The target is a putative nickel-responsive regulator from bacteria.

Target sequence: MSNLERFTISMDRRLLAQFDQLNAKAGYANRSEAIRDLIRDRLVSEKWRAPSKTAHAAATVTIVYDPHTGDLAERLNHLQHHHGDVVVSTLHVHLRDHSCLETIVLRGAANKVKNLADQLIAVKGVKHGKAVLTVEGEDLP

Starting minibinder sequence: MRYIDLVVNQSKDEETLRLALEVLKEFLRRFGGESEETADRRVESVLERILRSRGSGFERIRVPLS

A model of the two together, with the target as the first chain:
Amino acid sequence: MSNLERFTISMDRRLLAQFDQLNAKAGYANRSEAIRDLIRDRLVSEKWRAPSKTAHAAATVTIVYDPHTGDLAERLNHLQHHHGDVVVSTLHVHLRDHSCLETIVLRGAANKVKNLADQLIAVKGVKHGKAVLTVEGEDLP
Amino acid sequence: MRYIDLVVNQSKDEETLRLALEVLKEFLRRFGGESEETADRRVESVLERILRSRGSGFERIRVPLS
Repeated sequence: MSNLERFTISMDRRLLAQFDQLNAKAGYANRSEAIRDLIRDRLVSEKWRAPSKTAHAAATVTIVYDPHTGDLAERLNHLQHHHGDVVVSTLHVHLRDHSCLETIVLRGAANKVKNLADQLIAVKGVKHGKAVLTVEGEDLP
Repeated sequence: MRYIDLVVNQSKDEETLRLALEVLKEFLRRFGGESEETADRRVESVLERILRSRGSGFERIRVPLS
């Protein structure tokens, strides 16, 4: 059956008003929906911040860059080889002469996955970078 | 675009490789215009090639687009 629990929060009136305003802009139907998502985000962040040595993660890193910019392509390739233990695959799609889309699949120890994902996005010259990360082996409530 | 260059770490287990190849499948469907069935068959062919190669490094595979 339902496994829901009700609880009450005392909160500063102005803070709560700001929260309600942001939730409406974000499209949340009610506070319970918004609070559930915040709690889930915190649980995901906690697992990501201090992973155990058995914690595993998967990620996709998507970057866009100009393959003709200096040594950018070489630097990206070097990073991936240096951290090759977590690199599973890379898709290289040539969008235009001066635009390459690269999707890199990572899997392994969560701290190593996060570290490489952050480094790839931070390479000077990368035009667009985004990582989607998840922790393996545990379901979130 | 004529093709996708796929670089694959051959040292990974089959489960990990299948996860990564789901990305290739989506590109074949979305950018290549291929049916689900055709994309599945192409992905299985790529996976079979990777598993047969017996290497432990990175292999570059050129995947044509229609």

All structures and binding outcomes here come from computation, not from measurement.

## Trial 1: I4->T, K12->R, D13->W, F58->N

How is predicted binding affected by the binder mutations I4->T, K12->R, D13->W and F58->N? Very negatively, compared with the starting design, which is our reference until something beats it.

In the reference, the binder's first strand sets I4 against target L91 and V93. In the following loop, K12 hydrogen-bonds to the backbone of target D85 and rests on target V88, while D13 grazes target R107. F58, on the binder's second strand, meets target H81, G84 and V87. The variant cannot be placed reliably on the target. Making two hydrophobic side chains polar may be costly, but we cannot single out any mutation.

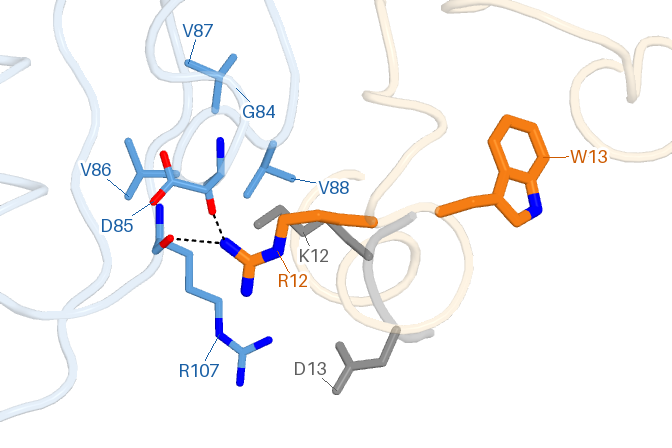
Binder K12->R and D13->W near target D85, V88 and R107, with old side chains gray, new ones orange and target residues blue. The close-ups each come from a single predicted structure, whose polar contacts are dashed; some don't hold up in repeat predictions, and the text doesn't count them.

## Trial 2: K12->I, L17->M, A20->V, L24->F

Would K12->I, L17->M, A20->V and L24->F disrupt binding? Yes, it is predicted to weaken, so the reference stays.

Isoleucine cannot make the side-chain hydrogen bond that K12 offers target D85. Along the binder's helix, L17 skims target V88, A20 sits against target V88 and V105, and L24 meets target L91. Larger side chains at 20 and 24 may crowd this face, though with no dependable model of the complex, that remains a guess.

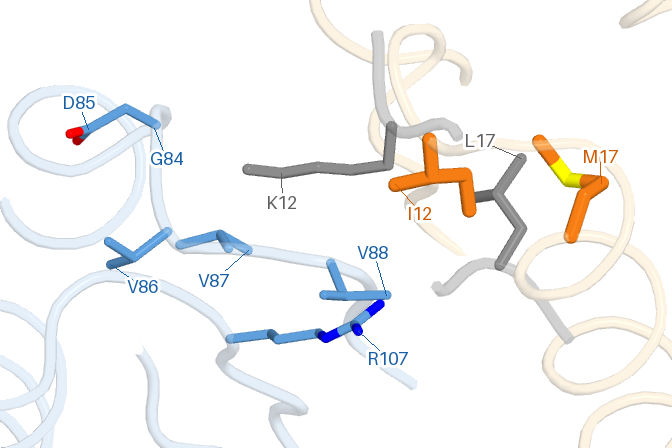
Binder K12->I and L17->M near target D85, V88 and R107.

## Trial 3: L6->W

Is the L6->W variant expected to gain or lose affinity? It is predicted to lose a great deal, and we keep leucine.

Binder L6, in the first strand, lies against target L91. With tryptophan there, no convincing bound arrangement emerges. The large, rigid ring probably does not fit the space that leucine occupies.

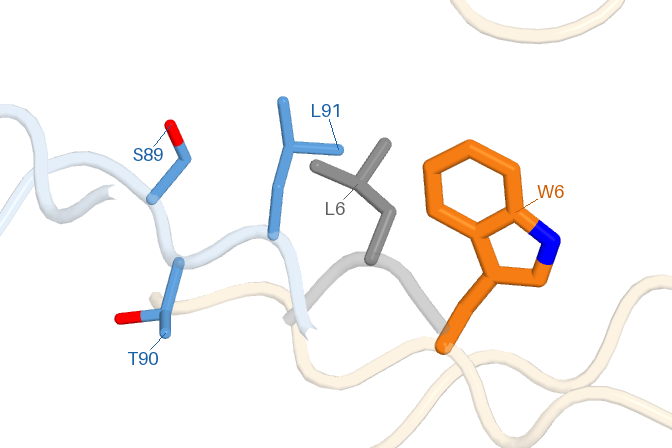
Binder L6->W, laid onto the reference pose, beside target S89, T90 and L91.

## Trial 4: V7->I

How does V7->I fare against the target, compared with the reference? It fares better in the prediction and becomes the new reference.

Binder V7 pairs with target T90, strand to strand, through backbone hydrogen bonding. Isoleucine preserves that pairing and adds side-chain contact with T90, while binder V23 loses touch with target L91. Both side chains are beta-branched, which suits a strand, and the longer one may cover more of the target's surface.

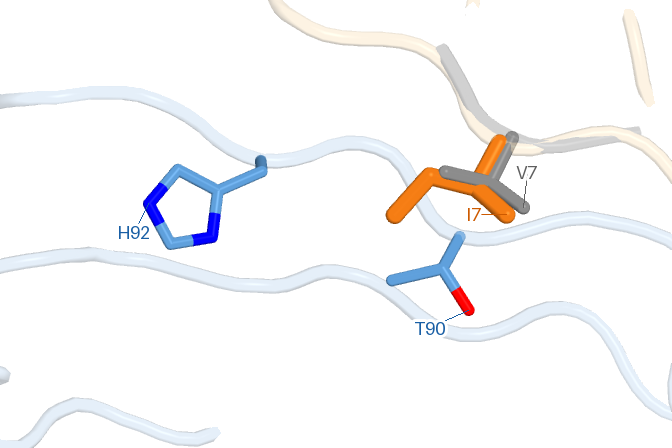
Binder V7->I beside target T90 and H92.

## Trial 5: I7->L

How is predicted binding affected by I7->L? It isn't, really, and I7 stays.

Leucine keeps the backbone pairing with target T90 but gives up the side-chain contact. Since that costs nothing evident, the contact alone is a doubtful explanation for isoleucine's advantage over valine. The position may simply favor a somewhat larger hydrophobic residue.

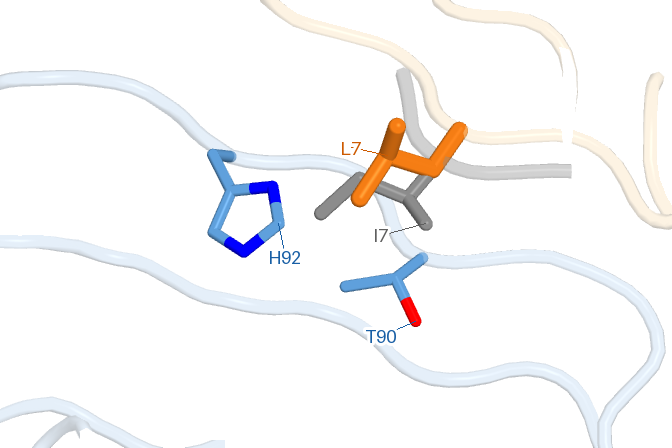
Binder I7->L beside target T90 and H92.

## Trial 6: T16->S

Would T16->S disrupt binding? No, it enhances predicted binding, and the reference takes on S16.

Early in the binder's helix, T16 leans on target V88 and R107 and hydrogen-bonds to the arginine. Serine keeps the hydrogen bond and the V88 contact but no longer presses against R107. The hydroxyl seems to be the useful part, and threonine's methyl may get in the way.

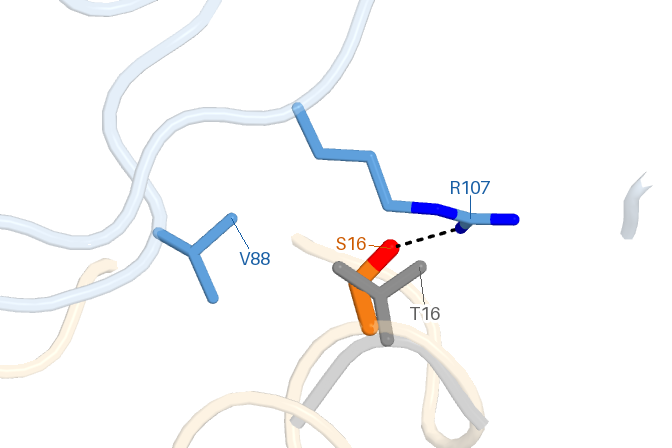
Binder T16->S beside target V88 and R107.

## Trial 7: L6->M

Is L6->M expected to gain or lose affinity? It is predicted to gain, and this variant becomes the reference.

Methionine meets target L91 as leucine does, so the differences lie in its strand neighbors. Binder D5 gains a hydrogen bond and close contact with target H92. Binder I7 gains a hydrogen bond from its backbone to target S89 and loses its side-chain contact with target T90. A flexible, unbranched side chain may let the strand settle in a way that leucine does not and bulky tryptophan prevents.

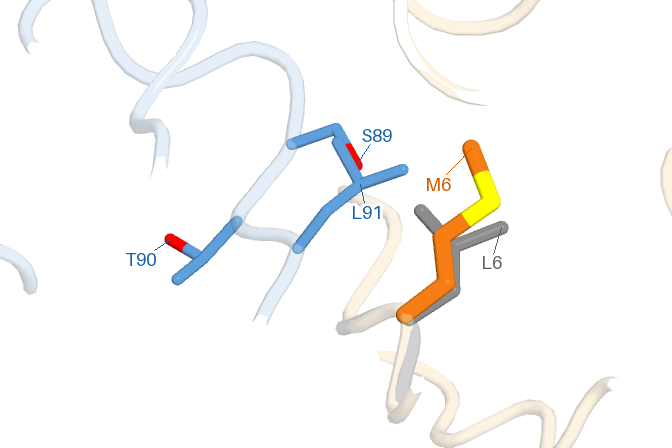
Binder L6->M beside target S89, T90 and L91.

## Trial 8: S11->R

How does S11->R compare with the reference? Its computed binding is about equal, so the reference stands.

Neither serine nor arginine makes lasting contact with the target from this binder loop position. Neighboring binder K12 picks up a hydrogen bond to the backbone of target R107, without apparent benefit.

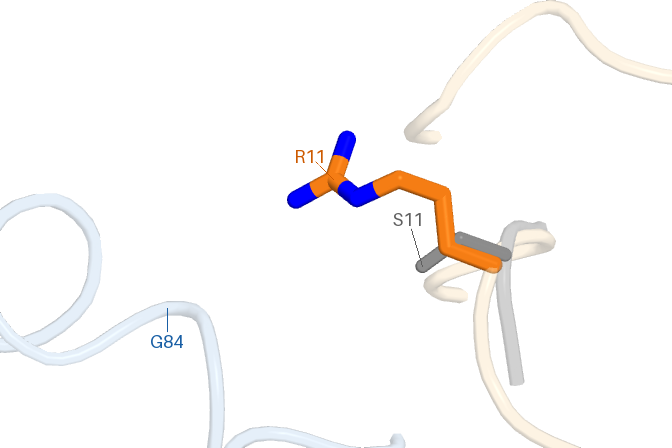
Binder S11->R near target G84.

## Trial 9: D13->S

What does D13->S do to predicted binding? Very little, and we keep D13.

In the current reference, this binder loop aspartate forms a salt bridge with target R107, whereas serine hardly reaches it. The bridge may be worth little because water competes for both charges, or because binder E15 can also pair with that arginine.

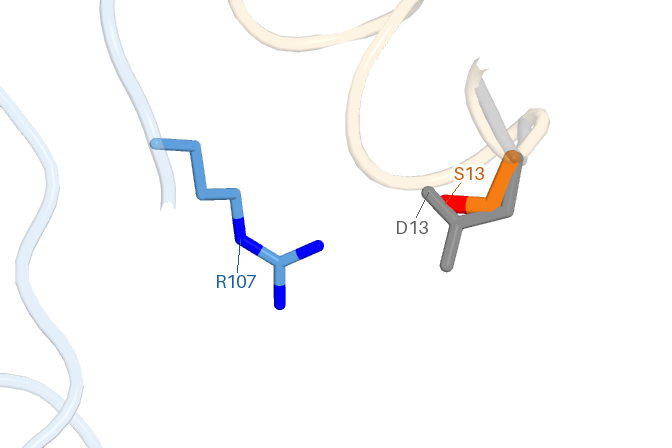
Binder D13->S beside target R107.

## Trial 10: L17->Q

Would L17->Q disrupt binding? No, modelled binding looks undisturbed, and the reference is unchanged.

From the binder's helix, L17 only brushes target V88, and glutamine is similarly light on target V88 and S89. Binder I7 loses its hydrogen bond to target S89, and binder F27 its contact with target H92, at no clear cost. Position 17 probably lies at the rim, where a polar side chain can stay hydrated.

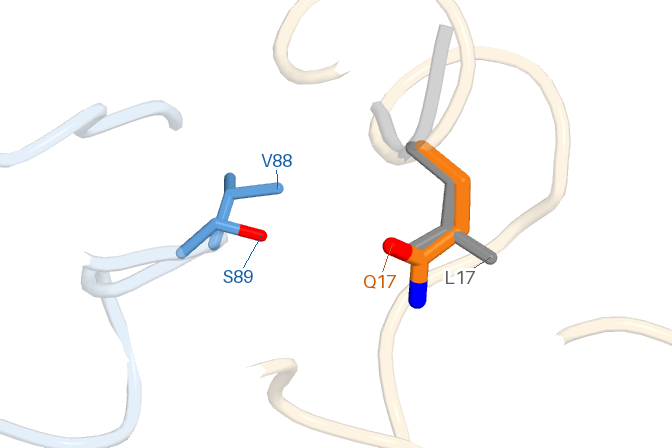
Binder L17->Q near target V88 and S89.

## Trial 11: I4->L, D5->L, V8->T, E15->W

Is a variant with I4->L, D5->L, V8->T and E15->W likely to gain or lose predicted affinity? It is expected to lose heavily, and we set it aside.

On the reference's first strand, I4 touches target L91, D5 holds target H92 through both backbone and side chain, and V8 grazes target V88 and S89. In the helix, E15 lies along target R107 in a salt bridge, which tryptophan cannot form. Losing that bridge or disturbing the strand could each matter, but the variant's placement is too uncertain to show new contacts.

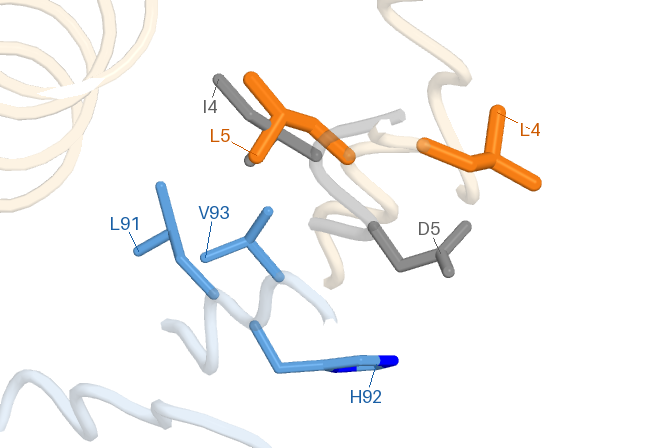
Binder D5->L and I4->L, laid onto the reference pose, beside target L91, H92 and V93.

## Trial 12: L24->V

How does L24->V fare beside the reference? It fares far worse in the prediction, so L24 stays.

Either residue reaches target L91 from the binder's helix. The losses appear elsewhere: binder D5 drops its side-chain hydrogen bond to target H92, and binder V23 and F27 part from target T103 and H92, respectively. Valine is shorter and less comfortable in a helix, so it may alter how the whole helix sits.

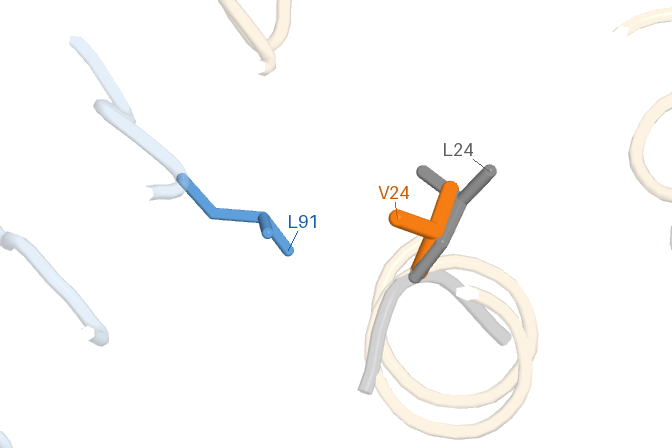
Binder L24->V beside target L91.

## Trial 13: M6->L, E15->A, V23->L, F31->T

How is predicted binding affected by M6->L, E15->A, V23->L and F31->T? Very negatively, and none is carried forward.

Binder residue 6 still meets target L91, but A15 forfeits the salt bridge to target R107. In the binder's helix, V23 spans target L91, T103 and V105, of which leucine retains only V105. Binder F31 covers target V93, L95 and L101, while threonine makes no stable contact.

Reversing a helpful mutation at position 6 probably contributes, and the hydrogen bonds gained with methionine disappear. Uncovering the hydrophobic patch beneath F31 may hurt too, but we cannot apportion the loss.

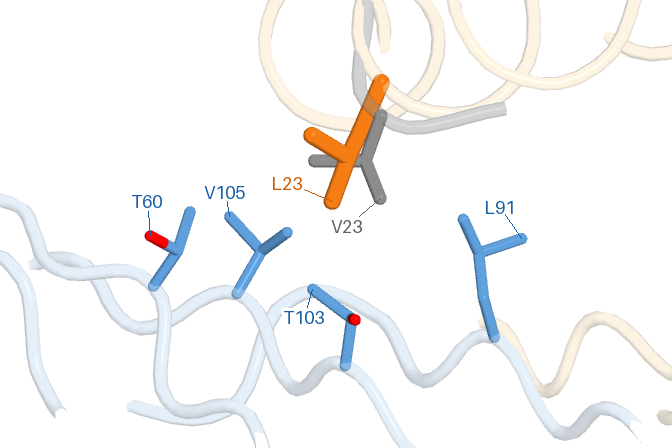
Binder V23->L among target T60, L91, T103 and V105.

## Trial 14: I4->G

Would I4->G disrupt binding? Yes, the prediction is weaker binding, and I4 stays.

Isoleucine rests on target L91, whereas glycine only skims target H92 and V93. Along the binder's strand, D5 loses its side-chain hold on target H92, and M6 leaves target L91. New contacts from binder Y3 to target H94 and binder L19 to target V105 do not compensate. Glycine probably loosens the strand as well as removing hydrophobic surface.

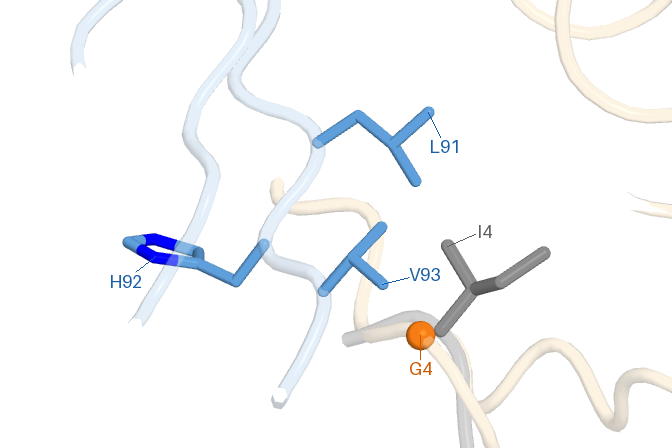
Binder I4->G beside target L91, H92 and V93.

## Trial 15: D5->L, S11->R, K12->S, F27->E

Are D5->L, S11->R, K12->S and F27->E together likely to raise or lower predicted affinity? They are expected to raise it, and all four enter the reference.

Binder L5 keeps the backbone pairing and close contact with target H92, without aspartate's side-chain hydrogen bond. Binder R11 stays free of the target. Binder S12 gives up lysine's hydrogen bond to target D85 and its hold on target V86 and V88, merely grazing V87 and V88. In the binder's helix, F27 lies against target L91, H92, L101 and T103; glutamate keeps L91 and hydrogen-bonds to T103. Meanwhile, binder I4 gains target V93, and binder L19 leaves target R107.

Glutamate may suit this mixed surface, with its carbons beside a leucine and its carboxylate beside a hydroxyl. Still, no mutation earns the credit alone, and S11->R by itself is neutral in trial 8.

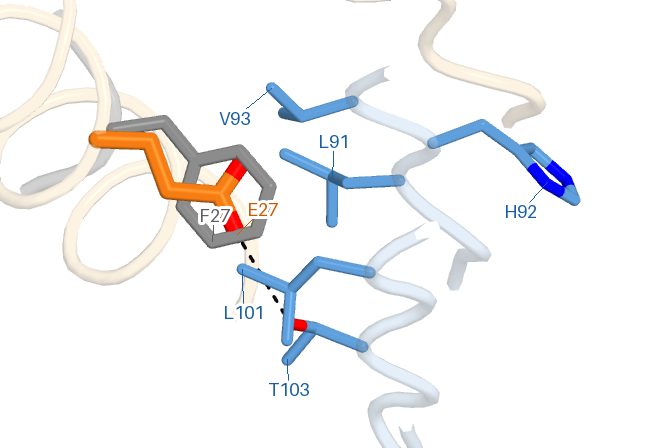
Binder F27->E among target L91, H92, V93, L101 and T103.

## Trial 16: R30->Q

How does R30->Q fare compared with the reference? About equally in predicted binding, so R30 stays.

Neither side chain engages the target steadily from this position in the binder's helix, which probably explains why removing the charge matters so little.

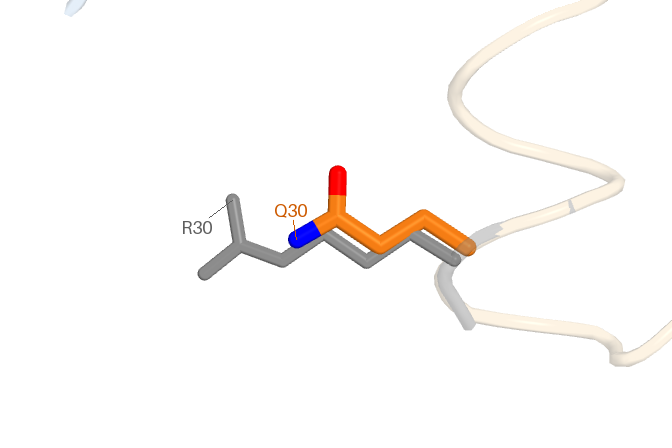
Binder R30->Q, with no target residue close enough to be drawn.

## What the target wants

The best design is the reference from trial 15, which carries D5->L, L6->M, V7->I, S11->R, K12->S, T16->S and F27->E. It is predicted to bind far better than the start, and its interface is modelled with confidence.

Final sequence: MRYILMIVNQRSDEESLRLALEVLKEELRRFGGESEETADRRVESVLERILRSRGSGFERIRVPLS

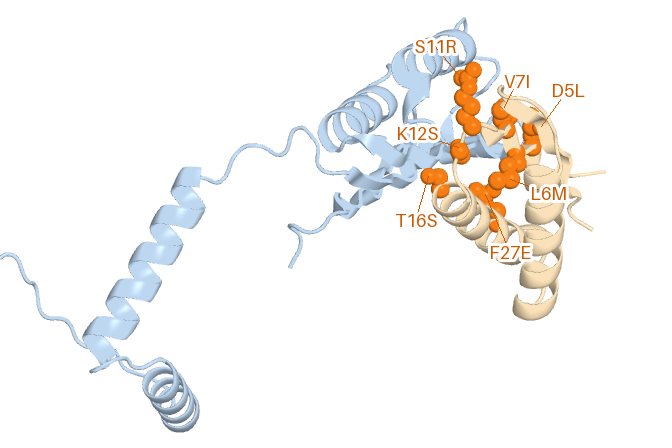
The final complex, with the target pale blue, the binder pale orange and side chains that differ from the start as orange spheres.

The predictions favor a binder that pairs a strand with the target's and lays a helix over the adjoining surface. Binder L5, I7 and N9 bond backbone to backbone with target H92, T90 and V88. On that binder strand, the favored side chains are hydrophobic: isoleucine at 4 and flexible methionine at 6, both against target L91, and isoleucine or leucine at 7.

In the helix, the favored design uses A20, V23, L24 and F31 to cover the largely hydrophobic surface around target L91, V93, L95, L101 and V105, although only L24 is tested alone. Polar residues complete the fit, with binder E27 bonding to target T103, and a small hydroxyl at binder 16 joining acidic D13 and E15 around target R107. Binder positions 11, 13, 17 and 30 tolerate the polar replacements tried singly.

The predictions argue against glycine at binder position 4, tryptophan at 6 and valine at 24. Less certainly, because the evidence comes from combined mutations, they also discourage enlarging 20, 23 or 24, removing the charge at 15, or trading the aromatic rings at 31 and 58 for small polar groups.